# Shaping a nanobody against an Enterococcus SinR family protein

The starting design is a nanobody that rests its CDR2 loop on a helix of the target and runs its CDR3 loop along a neighbouring loop and strand. The target is a SinR family protein from Enterococcus, possibly a single domain of it.

Target sequence: MKSYVLSYDLHSPGQKYQKVVETIESWNCWHIKPLESFWLINTSMTAEQMRDSLKKHALDDNDLIFVTEIGNDHSGWLYTESWKFINENIY

Starting nanobody: QVQLVESGGGLVQAGDSLRVSCAGSGFTFSDYIMGWFRQAPGKEREFVASITRSGITNYADSVRGRFTISRDNAESMMYLQMNSLKPEDTAVYYCAARNLGFSGGSGPEFWDYWGQGTQVTVSS

Predicted starting complex, target first:
Amino acid sequence: MKSYVLSYDLHSPGQKYQKVVETIESWNCWHIKPLESFWLINTSMTAEQMRDSLKKHALDDNDLIFVTEIGNDHSGWLYTESWKFINENIY
Amino acid sequence: QVQLVESGGGLVQAGDSLRVSCAGSGFTFSDYIMGWFRQAPGKEREFVASITRSGITNYADSVRGRFTISRDNAESMMYLQMNSLKPEDTAVYYCAARNLGFSGGSGPEFWDYWGQGTQVTVSS
């Protein structure tokens, strides 16, 4: 299991926002969206697999996406309930 | 009141096929992610398969290629076609439903509604 950050810029988003959420939910992994267009994920999937899944089900050629593995050195200013989930399930 | 009712379980021999079904009522079926879990005696309930509102599927590694999940939103039904059954597939199979959200995980605690289960027994 590895921890990742996943972020995207959607062109003409419309229904794409919901399709992105639906696709991530289909991975059946630990996930939380603490910021706009920004997800923390703990999964056995690779960054390439997550990118490819989103391209197949949600994104088009005008959209941008980046996925990278993250280390334990982290900080932020988030809602308390988000921190609880992150501390318990992502790191 | 929300109800999920499984049917179609039974006793089969290794290598056989079986289809189990789940009927949903009391909620807008088409808005939910639907899934199958199973629990063998003395083991924890484990994920088997899920299908999103638009038909995106996911499978546990132990069943990938043998089982096929599907849904019929017009009839509020979900199905699990189980091919090439093995004795290790013996379990109570549970239908489950969850809403779309911005946080979650693989465990059964992230699923909102559950059926009573249907027994599948695969003899060698």
């Amino acid at each position: 299991m590895k921890s990742y950050v996943l972020s995207y810029d959607l062109h003409s988003p419309g229904q794409k926002y919901q399709k992105v959420v639906e696709t991530i939910e289909s991975w059946n992994c630990w996930h939380i969206k603490p910021l706009e267009s920004f997800w923390l994920i703990n999964t056995s999937m690779t960054a390439e697999q997550m990118r490819d899944s989103l391209k197949k089900h949600a994104l088009d050629d005008n959209d941008l996406i980046f996925v990278t593995e993250i280390g334990n050195d982290h900080s932020g200013w988030l809602y308390t309930e988000s921190w609880k989930f992150i501390n318990e399930n992502i790191y | 009141q929300v109800q999920l009712v499984e049917s179609g379980g039974g006793l089969v021999q290794a290598g056989d096929s079986l289809r189990v079904s789940c009927a949903g009522s009391g909620f807008t079926f088409s808005d939910y992610i639907m899934g199958w879990f199973r629990q063998a005696p003395g083991k924890e309930r484990e994920f088997v398969a899920s299908i999103t509102r638009s038909g995106i599927t996911n499978y546990a590694d132990s069943v990938r290629g043998r089982f096929t999940i599907s849904r019929d939103n017009a009839e509020s039904m979900m199905y699990l076609q189980m091919n090439s059954l093995k004795p290790e597939d013996t379990a109570v199979y549970y239908c489950a439903a969850r809403n779309l959200g911005f946080s979650g995980g693989s465990g059964p605690e992230f699923w909102d509604y559950w059926g009573q289960g249907t027994q599948v027994t695969v003899s060698s």

Numbering runs sequentially along each chain and follows no antibody scheme. In CDR2, Thr52 and Ser54 hydrogen-bond to the target's Glu22, while Ile56 lies against its Ser26 and His57. Ile33 of CDR1 and Arg98 of CDR3 meet the target's Glu25, and the rest of CDR3 extends over its His31, Trp30 and Phe85.

All structures here are modelled, and every verdict on binding is a computed prediction, not a measurement. Each design edits the running best, initially the starting nanobody, and is compared with it.

## CDR3 along the target's loop and strand

What happens with Ser103 to Ala and Gly104 to Pro, both in CDR3?

Prediction: By the model, this design is far less likely to bind, and it is set aside. Ser103 had rested against the target's Ile32 and Phe85, and Gly104 had made a main-chain hydrogen bond with its His31. Now no pose is reliable. Proline lacks an amide hydrogen and restricts the backbone, which could disrupt that pairing, though alanine may share the blame.

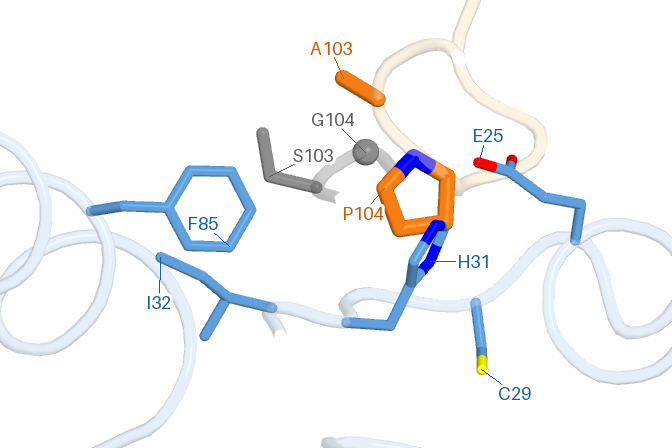
Ser103 to Ala and Gly104 to Pro, overlaid on the earlier pose near target His31, Ile32 and Phe85, with old side chains gray, new ones orange and target residues blue. These views use one predicted model apiece and draw its polar contacts as dashes; the text follows the consensus of the predictions, so the two can differ.

What about Gly105 to Pro with Ser106 to Phe, just along the loop?

Prediction: The model finds binding far more likely, and this becomes the running best. Gly105 only grazed the target, whereas proline settles against its Asn28, Cys29 and Trp30. Phe106 extends serine's contact with target Asn28 to Ser26 and Trp27, and adds a backbone hydrogen bond to Asn28. A stiffer loop covering more surface plausibly explains the gain.

The interface shifts too. Ser103 gains a main-chain bond with target His31, and Ile56 reaches target Glu22 and Thr23, while Arg98 loses its salt bridge to target Glu25.

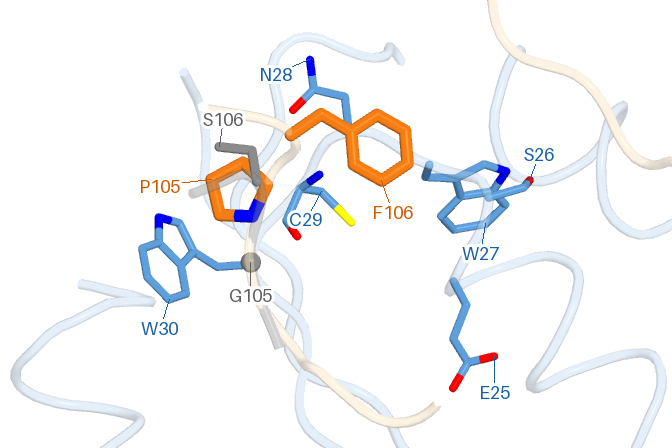
Gly105 to Pro and Ser106 to Phe beside the target stretch from Glu25 to Trp30.

How does CDR3 take Ser103 to Thr, Pro105 to Ile and Phe110 to Tyr?

Prediction: Binding becomes far less likely in the model, so none is kept. Ser103 had bonded to target His31, and both rings had touched target Trp30. The variant cannot be placed with confidence. Threonine and isoleucine branch close to the backbone and may distort the loop, but the three edits cannot be separated.

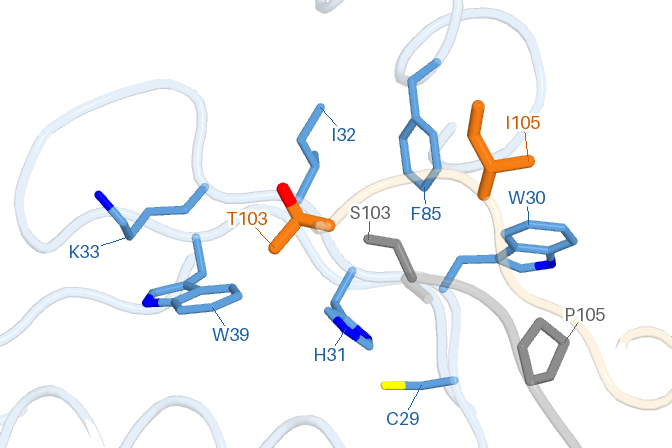
Ser103 to Thr and Pro105 to Ile, overlaid on the earlier pose near target Trp30, His31 and Phe85.

And Pro105 to Gly alone, with Phe106 left in place?

Prediction: This design is far less likely to bind, by the model, and proline stays. The ring's contacts with target Asn28, Cys29 and Trp30 give way to an uncertain pose. Phe106 therefore cannot sustain the earlier gain alone, perhaps because it needs proline to hold the loop in shape.

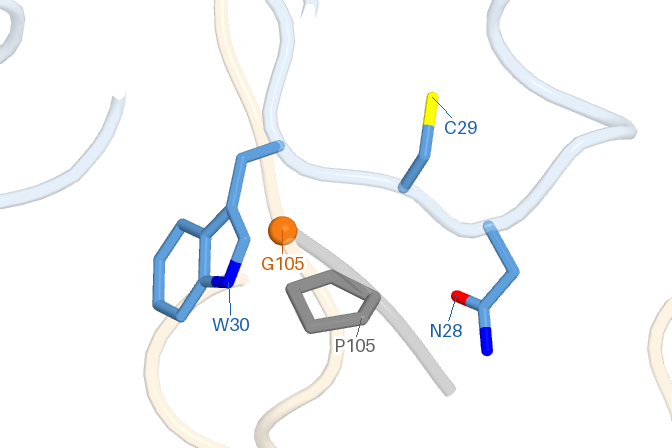
Pro105 to Gly beside target Asn28, Cys29 and Trp30.

## Across the three binding loops

What does Ile33 to Met do in CDR1?

Prediction: The modelled chance of binding is about the same, and Ile33 stays. Isoleucine lay against target Glu25, while flexible methionine only brushes Glu25 and Ser26. The binder's Arg53 gains a salt bridge to target Glu22, possibly offsetting the looser fit.

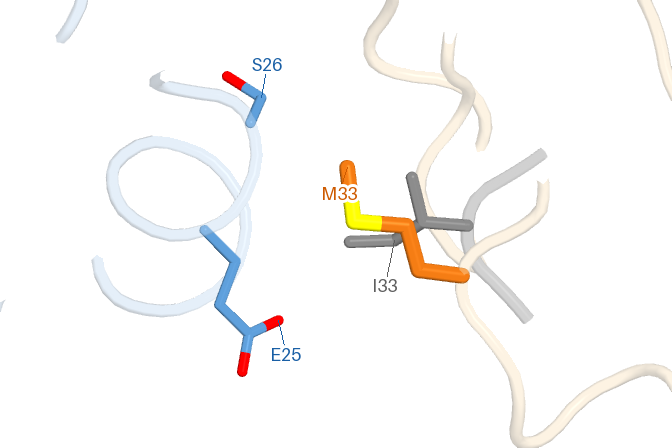
Ile33 to Met near target Glu25 and Ser26.

Suppose each loop changes, with Ile33 to Lys, Asn58 to Tyr and Phe102 to Ser?

Prediction: The model makes this design far less likely to bind, and it is dropped. Ile33 had touched target Glu25, Asn58 had bonded to the backbone of target Ser26, and Phe102 had skimmed target His31. No dependable pose remains. Lysine near a glutamate looks attractive, but does not rescue a combination that also swaps a small amide for a bulky ring.

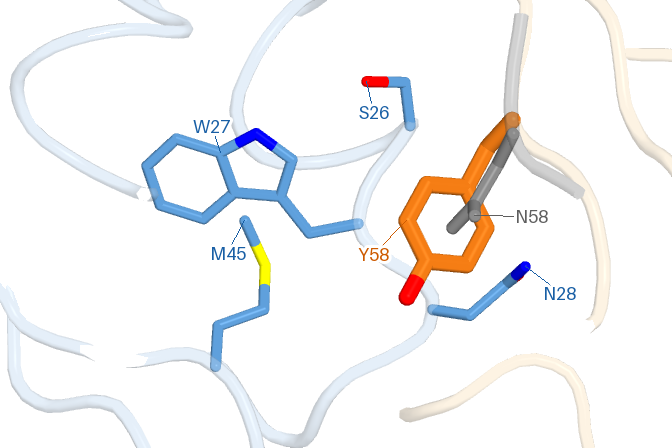
Asn58 to Tyr near target Ser26, Trp27 and Asn28.

What follows from Ser103 to Arg in CDR3?

Prediction: The design is more likely to bind, by the model, and becomes the running best. Arginine gives up serine's side-chain hydrogen bond to the backbone of target His31 but keeps the main-chain pairing. It lies against target His31 and Phe85 and also reaches Ile32. No salt bridge appears, so the benefit probably comes from its long side chain covering this largely nonpolar patch.

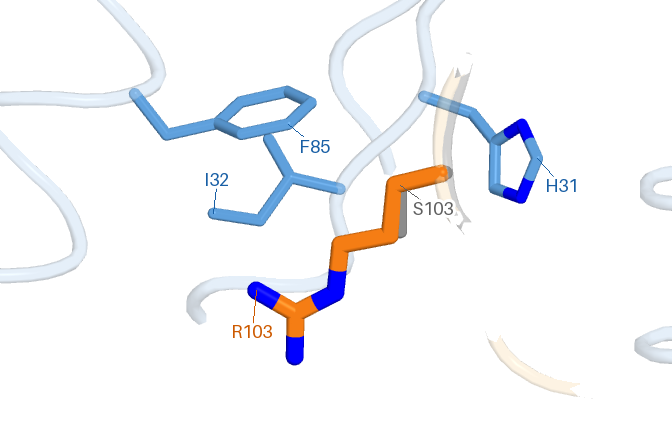
Ser103 to Arg beside target His31, Ile32 and Phe85.

How do Asn58 to Val in CDR2 and Pro105 to Leu in CDR3 fare?

Prediction: Far less likely to bind, says the model, and both are discarded. The pose is unresolved. Valine's side chain cannot reproduce Asn58's hydrogen bond to target Ser26. Leucine offers nonpolar surface for target Asn28 to Trp30, but lacks proline's backbone constraint. Either loss could matter.

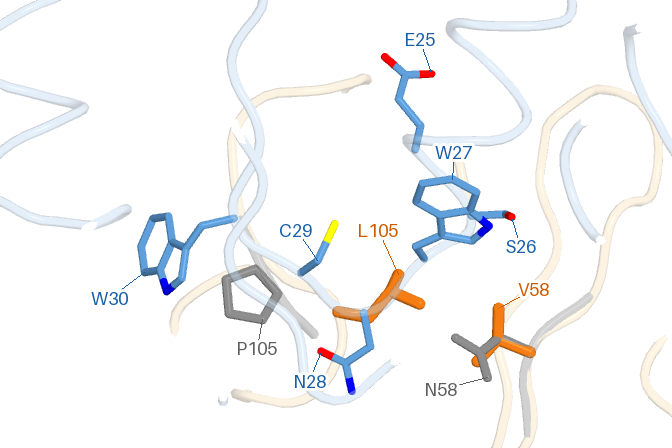
Asn58 to Val and Pro105 to Leu, overlaid on the earlier pose along target Glu25 to Trp30.

What about Arg53 to Tyr with Ile56 to Asn, both in CDR2?

Prediction: Modelled binding is far less likely, leaving the running best unchanged. Arg53 had scarcely met target Glu22, but Ile56 had nestled among target Glu22, Thr23, Ser26 and His57. With no trustworthy pose to inspect, making that nonpolar contact polar is the more plausible cause, though unproven.

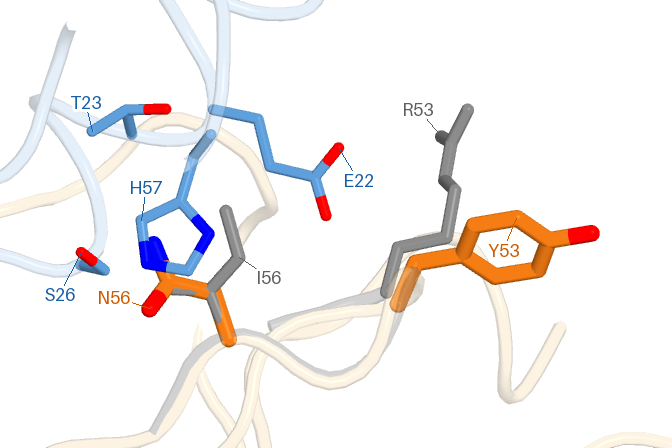
Arg53 to Tyr and Ile56 to Asn, overlaid on the earlier pose near target Glu22, Thr23, Ser26 and His57.

What comes of Arg98 to Lys, near the base of CDR3?

Prediction: By the model, the design is less likely to bind, so arginine stays. Arg98 only grazed target Glu25, and lysine makes no lasting contact with the target. Arg103 even gains a backbone bond to target His31. These contacts hardly explain the decline, but retaining the charge is evidently not enough.

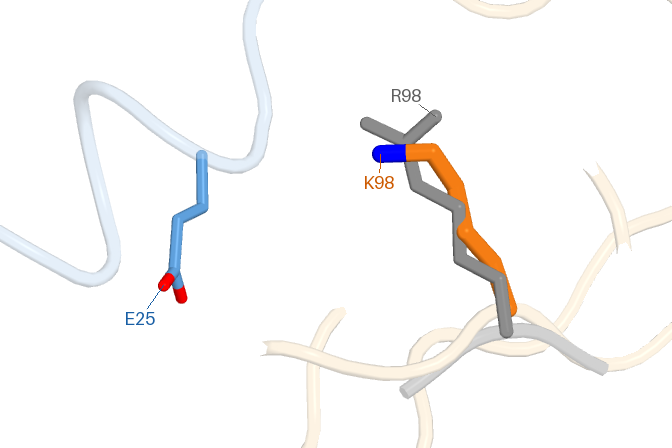
Arg98 to Lys near target Glu25.

How does Ile33 to Lys in CDR1 combine with Pro105 to Trp in CDR3?

Prediction: The pair is far less likely to bind in the model and is not kept. Ile33 had leaned on target Glu25 and Pro105 on target Asn28 to Trp30, but the placement is now uncertain. Glycine and tryptophan both accompany large declines at 105, suggesting a need for proline's geometry, although lysine may contribute here.

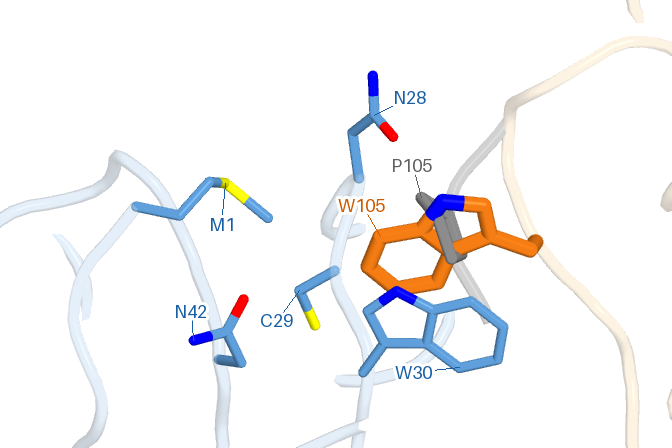
Pro105 to Trp, overlaid on the earlier pose near target Asn28, Cys29 and Trp30.

And Asn58 to Asp in CDR2 with Phe106 to Met in CDR3?

Prediction: The model rates binding less likely, and neither edit carries forward. Aspartate lacks the side-chain donor that bonded to the backbone of target Ser26, and now only brushes that residue. Methionine keeps Phe106's contacts with target Ser26 and Asn28, including the backbone bond, but loses Trp27. Both losses may contribute.

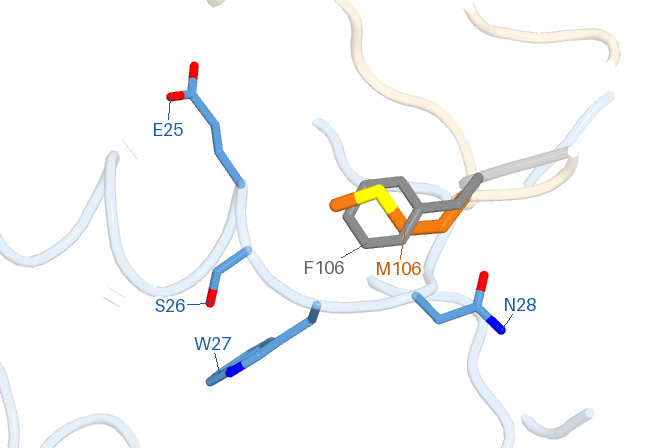
Phe106 to Met beside target Ser26, Trp27 and Asn28.

What if Ile33 to Met in CDR1 joins Thr52 to Val and Arg53 to Ala in CDR2?

Prediction: This design is about as likely to bind, by the model, and the running best stands. Valine keeps threonine's contact with target Ser26 but loses target Glu22, including the hydrogen bond. Ser54 also loses its backbone bond to that glutamate. Alanine drops Arg53's faint contact, and methionine only skims target Glu25. This part of the polar network appears forgiving.

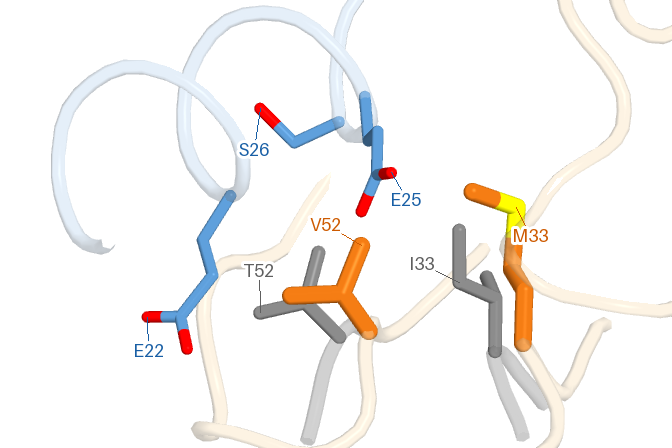
Ile33 to Met and Thr52 to Val near target Glu22, Glu25 and Ser26.

What happens with Ser54 to Val and Asn58 to Leu in CDR2, plus Arg103 to Val in CDR3?

Prediction: Binding is far less likely according to the model, and the edits are dropped. No convincing pose emerges. The new side chains cannot replace Ser54's hydrogen bond to target Glu22 or Asn58's to target Ser26, and valine lacks Arg103's reach across target His31, Ile32 and Phe85. Their separate costs are unknown.

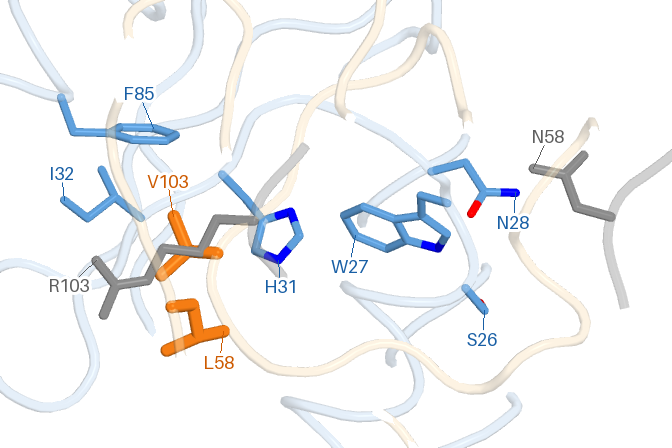
Asn58 to Leu and Arg103 to Val near target Ser26, His31, Ile32 and Phe85.

How about Ile33 to His in CDR1, with Arg103 to Thr and Phe110 to Ile in CDR3?

Prediction: The model judges this design far less likely to bind, so it is set aside. The original residues had met target Glu25, the patch around His31, and Trp30, respectively. The variant has no secure placement. Shortening both CDR3 side chains may uncover too much of the target, though histidine could also interfere.

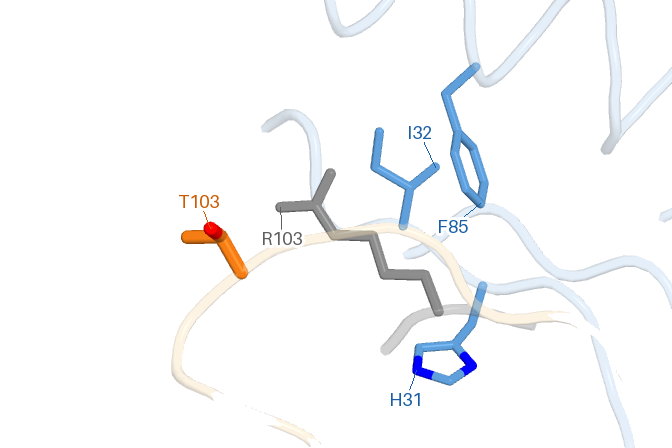
Arg103 to Thr, overlaid on the earlier pose near target His31, Ile32 and Phe85.

## CDR3 and its neighbours at the target's helix

What do Phe102 to Leu and Phe106 to Ile do in CDR3?

Prediction: They make binding far less likely in the model, and both rings stay. The pose becomes doubtful. Phe102 had hardly touched target His31, while Phe106 had spread over target Ser26, Trp27 and Asn28. That points toward 106, where branched isoleucine may fit poorly, but neither edit is isolated.

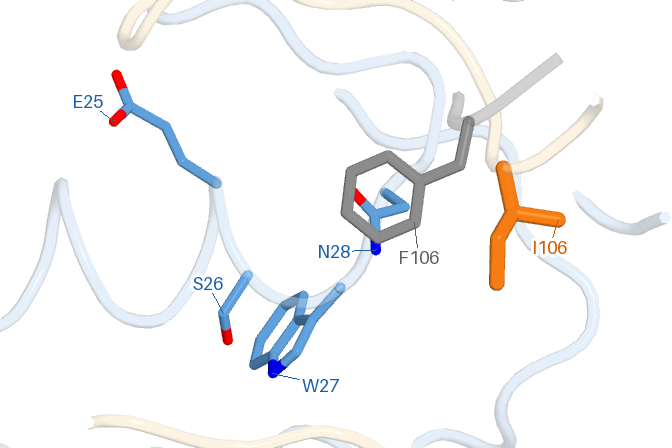
Phe106 to Ile near target Ser26, Trp27 and Asn28.

And Leu100 to Ser, Gly101 to Ser and Phe102 to Tyr, consecutive in CDR3?

Prediction: The modelled likelihood of binding is essentially unchanged, and the edits are not adopted. Position 100 still skims target Glu25 and position 102 still skims target His31, while 101 loses its faint touch on Glu25. The binder's Arg53 gains a salt bridge to that glutamate. This lightly engaged stretch seems to tolerate polar side chains.

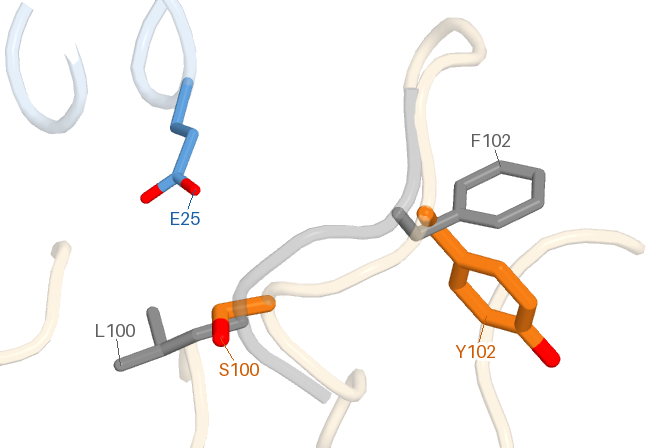
Leu100 to Ser and Phe102 to Tyr, with target Glu25.

What of Ile33 to Tyr in CDR1, with Arg53 to Met and Asn58 to Tyr in CDR2?

Prediction: By the model, this design is far less likely to bind, and it is discarded. The old residues had met target Glu25, Glu22 (lightly) and Ser26, respectively, but no clear pose survives. Since an earlier design tolerates losing Arg53, crowding by the tyrosines or loss of Asn58's hydrogen bond is more suspect.

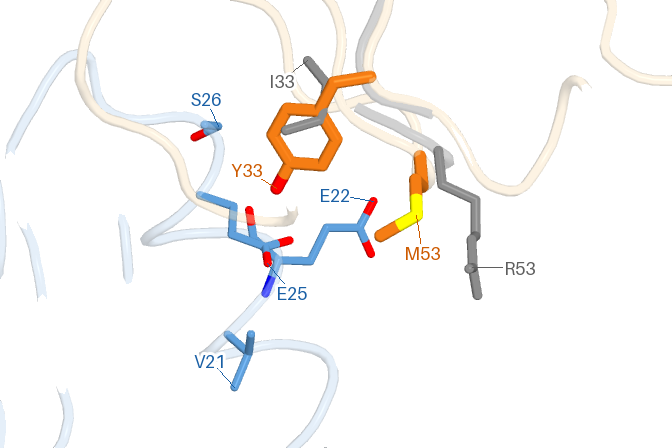
Ile33 to Tyr and Arg53 to Met, overlaid on the earlier pose near target Glu22, Glu25 and Ser26.

What results from Ile33 to Met in CDR1, Ser54 to His in CDR2 and Asn99 to Arg in CDR3?

Prediction: The model finds the design more likely to bind, making it the running best. Histidine keeps serine's side-chain and backbone hydrogen bonds to target Glu22 and also lays its ring against that residue. Methionine rests on target Glu25 as isoleucine did, and position 99 has no persistent target contact before or after. His54 is the most visible explanation, but no design isolates it.

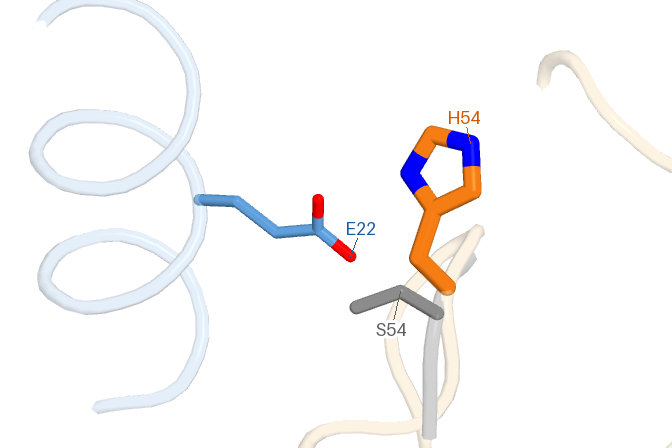
Ser54 to His beside target Glu22.

## The whole interface

That last design is the best overall, with a confidently modelled interface, and is far more likely to bind than the start, by the model. It carries Ile33 to Met, Ser54 to His, Asn99 to Arg, Ser103 to Arg, Gly105 to Pro and Ser106 to Phe.

Final nanobody: QVQLVESGGGLVQAGDSLRVSCAGSGFTFSDYMMGWFRQAPGKEREFVASITRHGITNYADSVRGRFTISRDNAESMMYLQMNSLKPEDTAVYYCAARRLGFRGPFGPEFWDYWGQGTQVTVSS

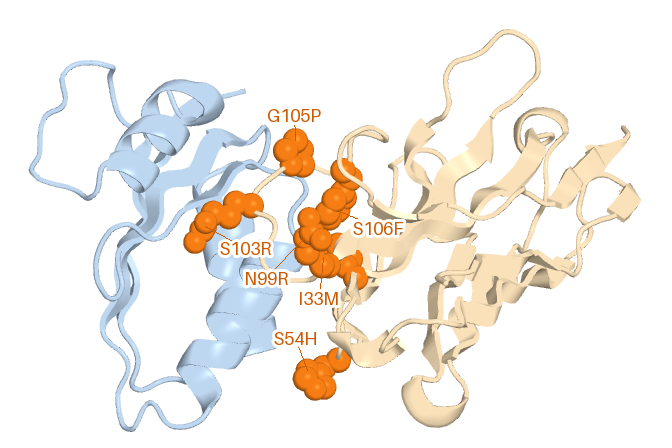
The final complex, with the target pale blue, the binder pale orange and side chains that differ from the start as orange spheres.

So what does this target want? The predictions favor a firmly shaped CDR3, with proline at 105 against target Asn28 to Trp30 and an aromatic ring at 106 over target Ser26 to Asn28. At 103 they favor long arginine, covering target His31, Ile32 and Phe85 while pairing with the strand's backbone.

At the target's helix, the favored design has a hydrogen-bonding ring at 54 for Glu22, nonpolar Ile56 among Thr23, Ser26 and His57, and the amide of Asn58 for the backbone of Ser26. It also keeps Phe110 against target Trp30. Support for these four comes only from combined edits. Binder positions 52, 53 and 100 to 102 allow some variation, and 33 accepts isoleucine or methionine.

Above all, the predictions argue against replacing Pro105, and they also prefer arginine to lysine at 98. With less certainty, they discourage proline at 104, short branched side chains at 103 or 106, charged or aromatic ones at 33, and any loss of Asn58's hydrogen bond.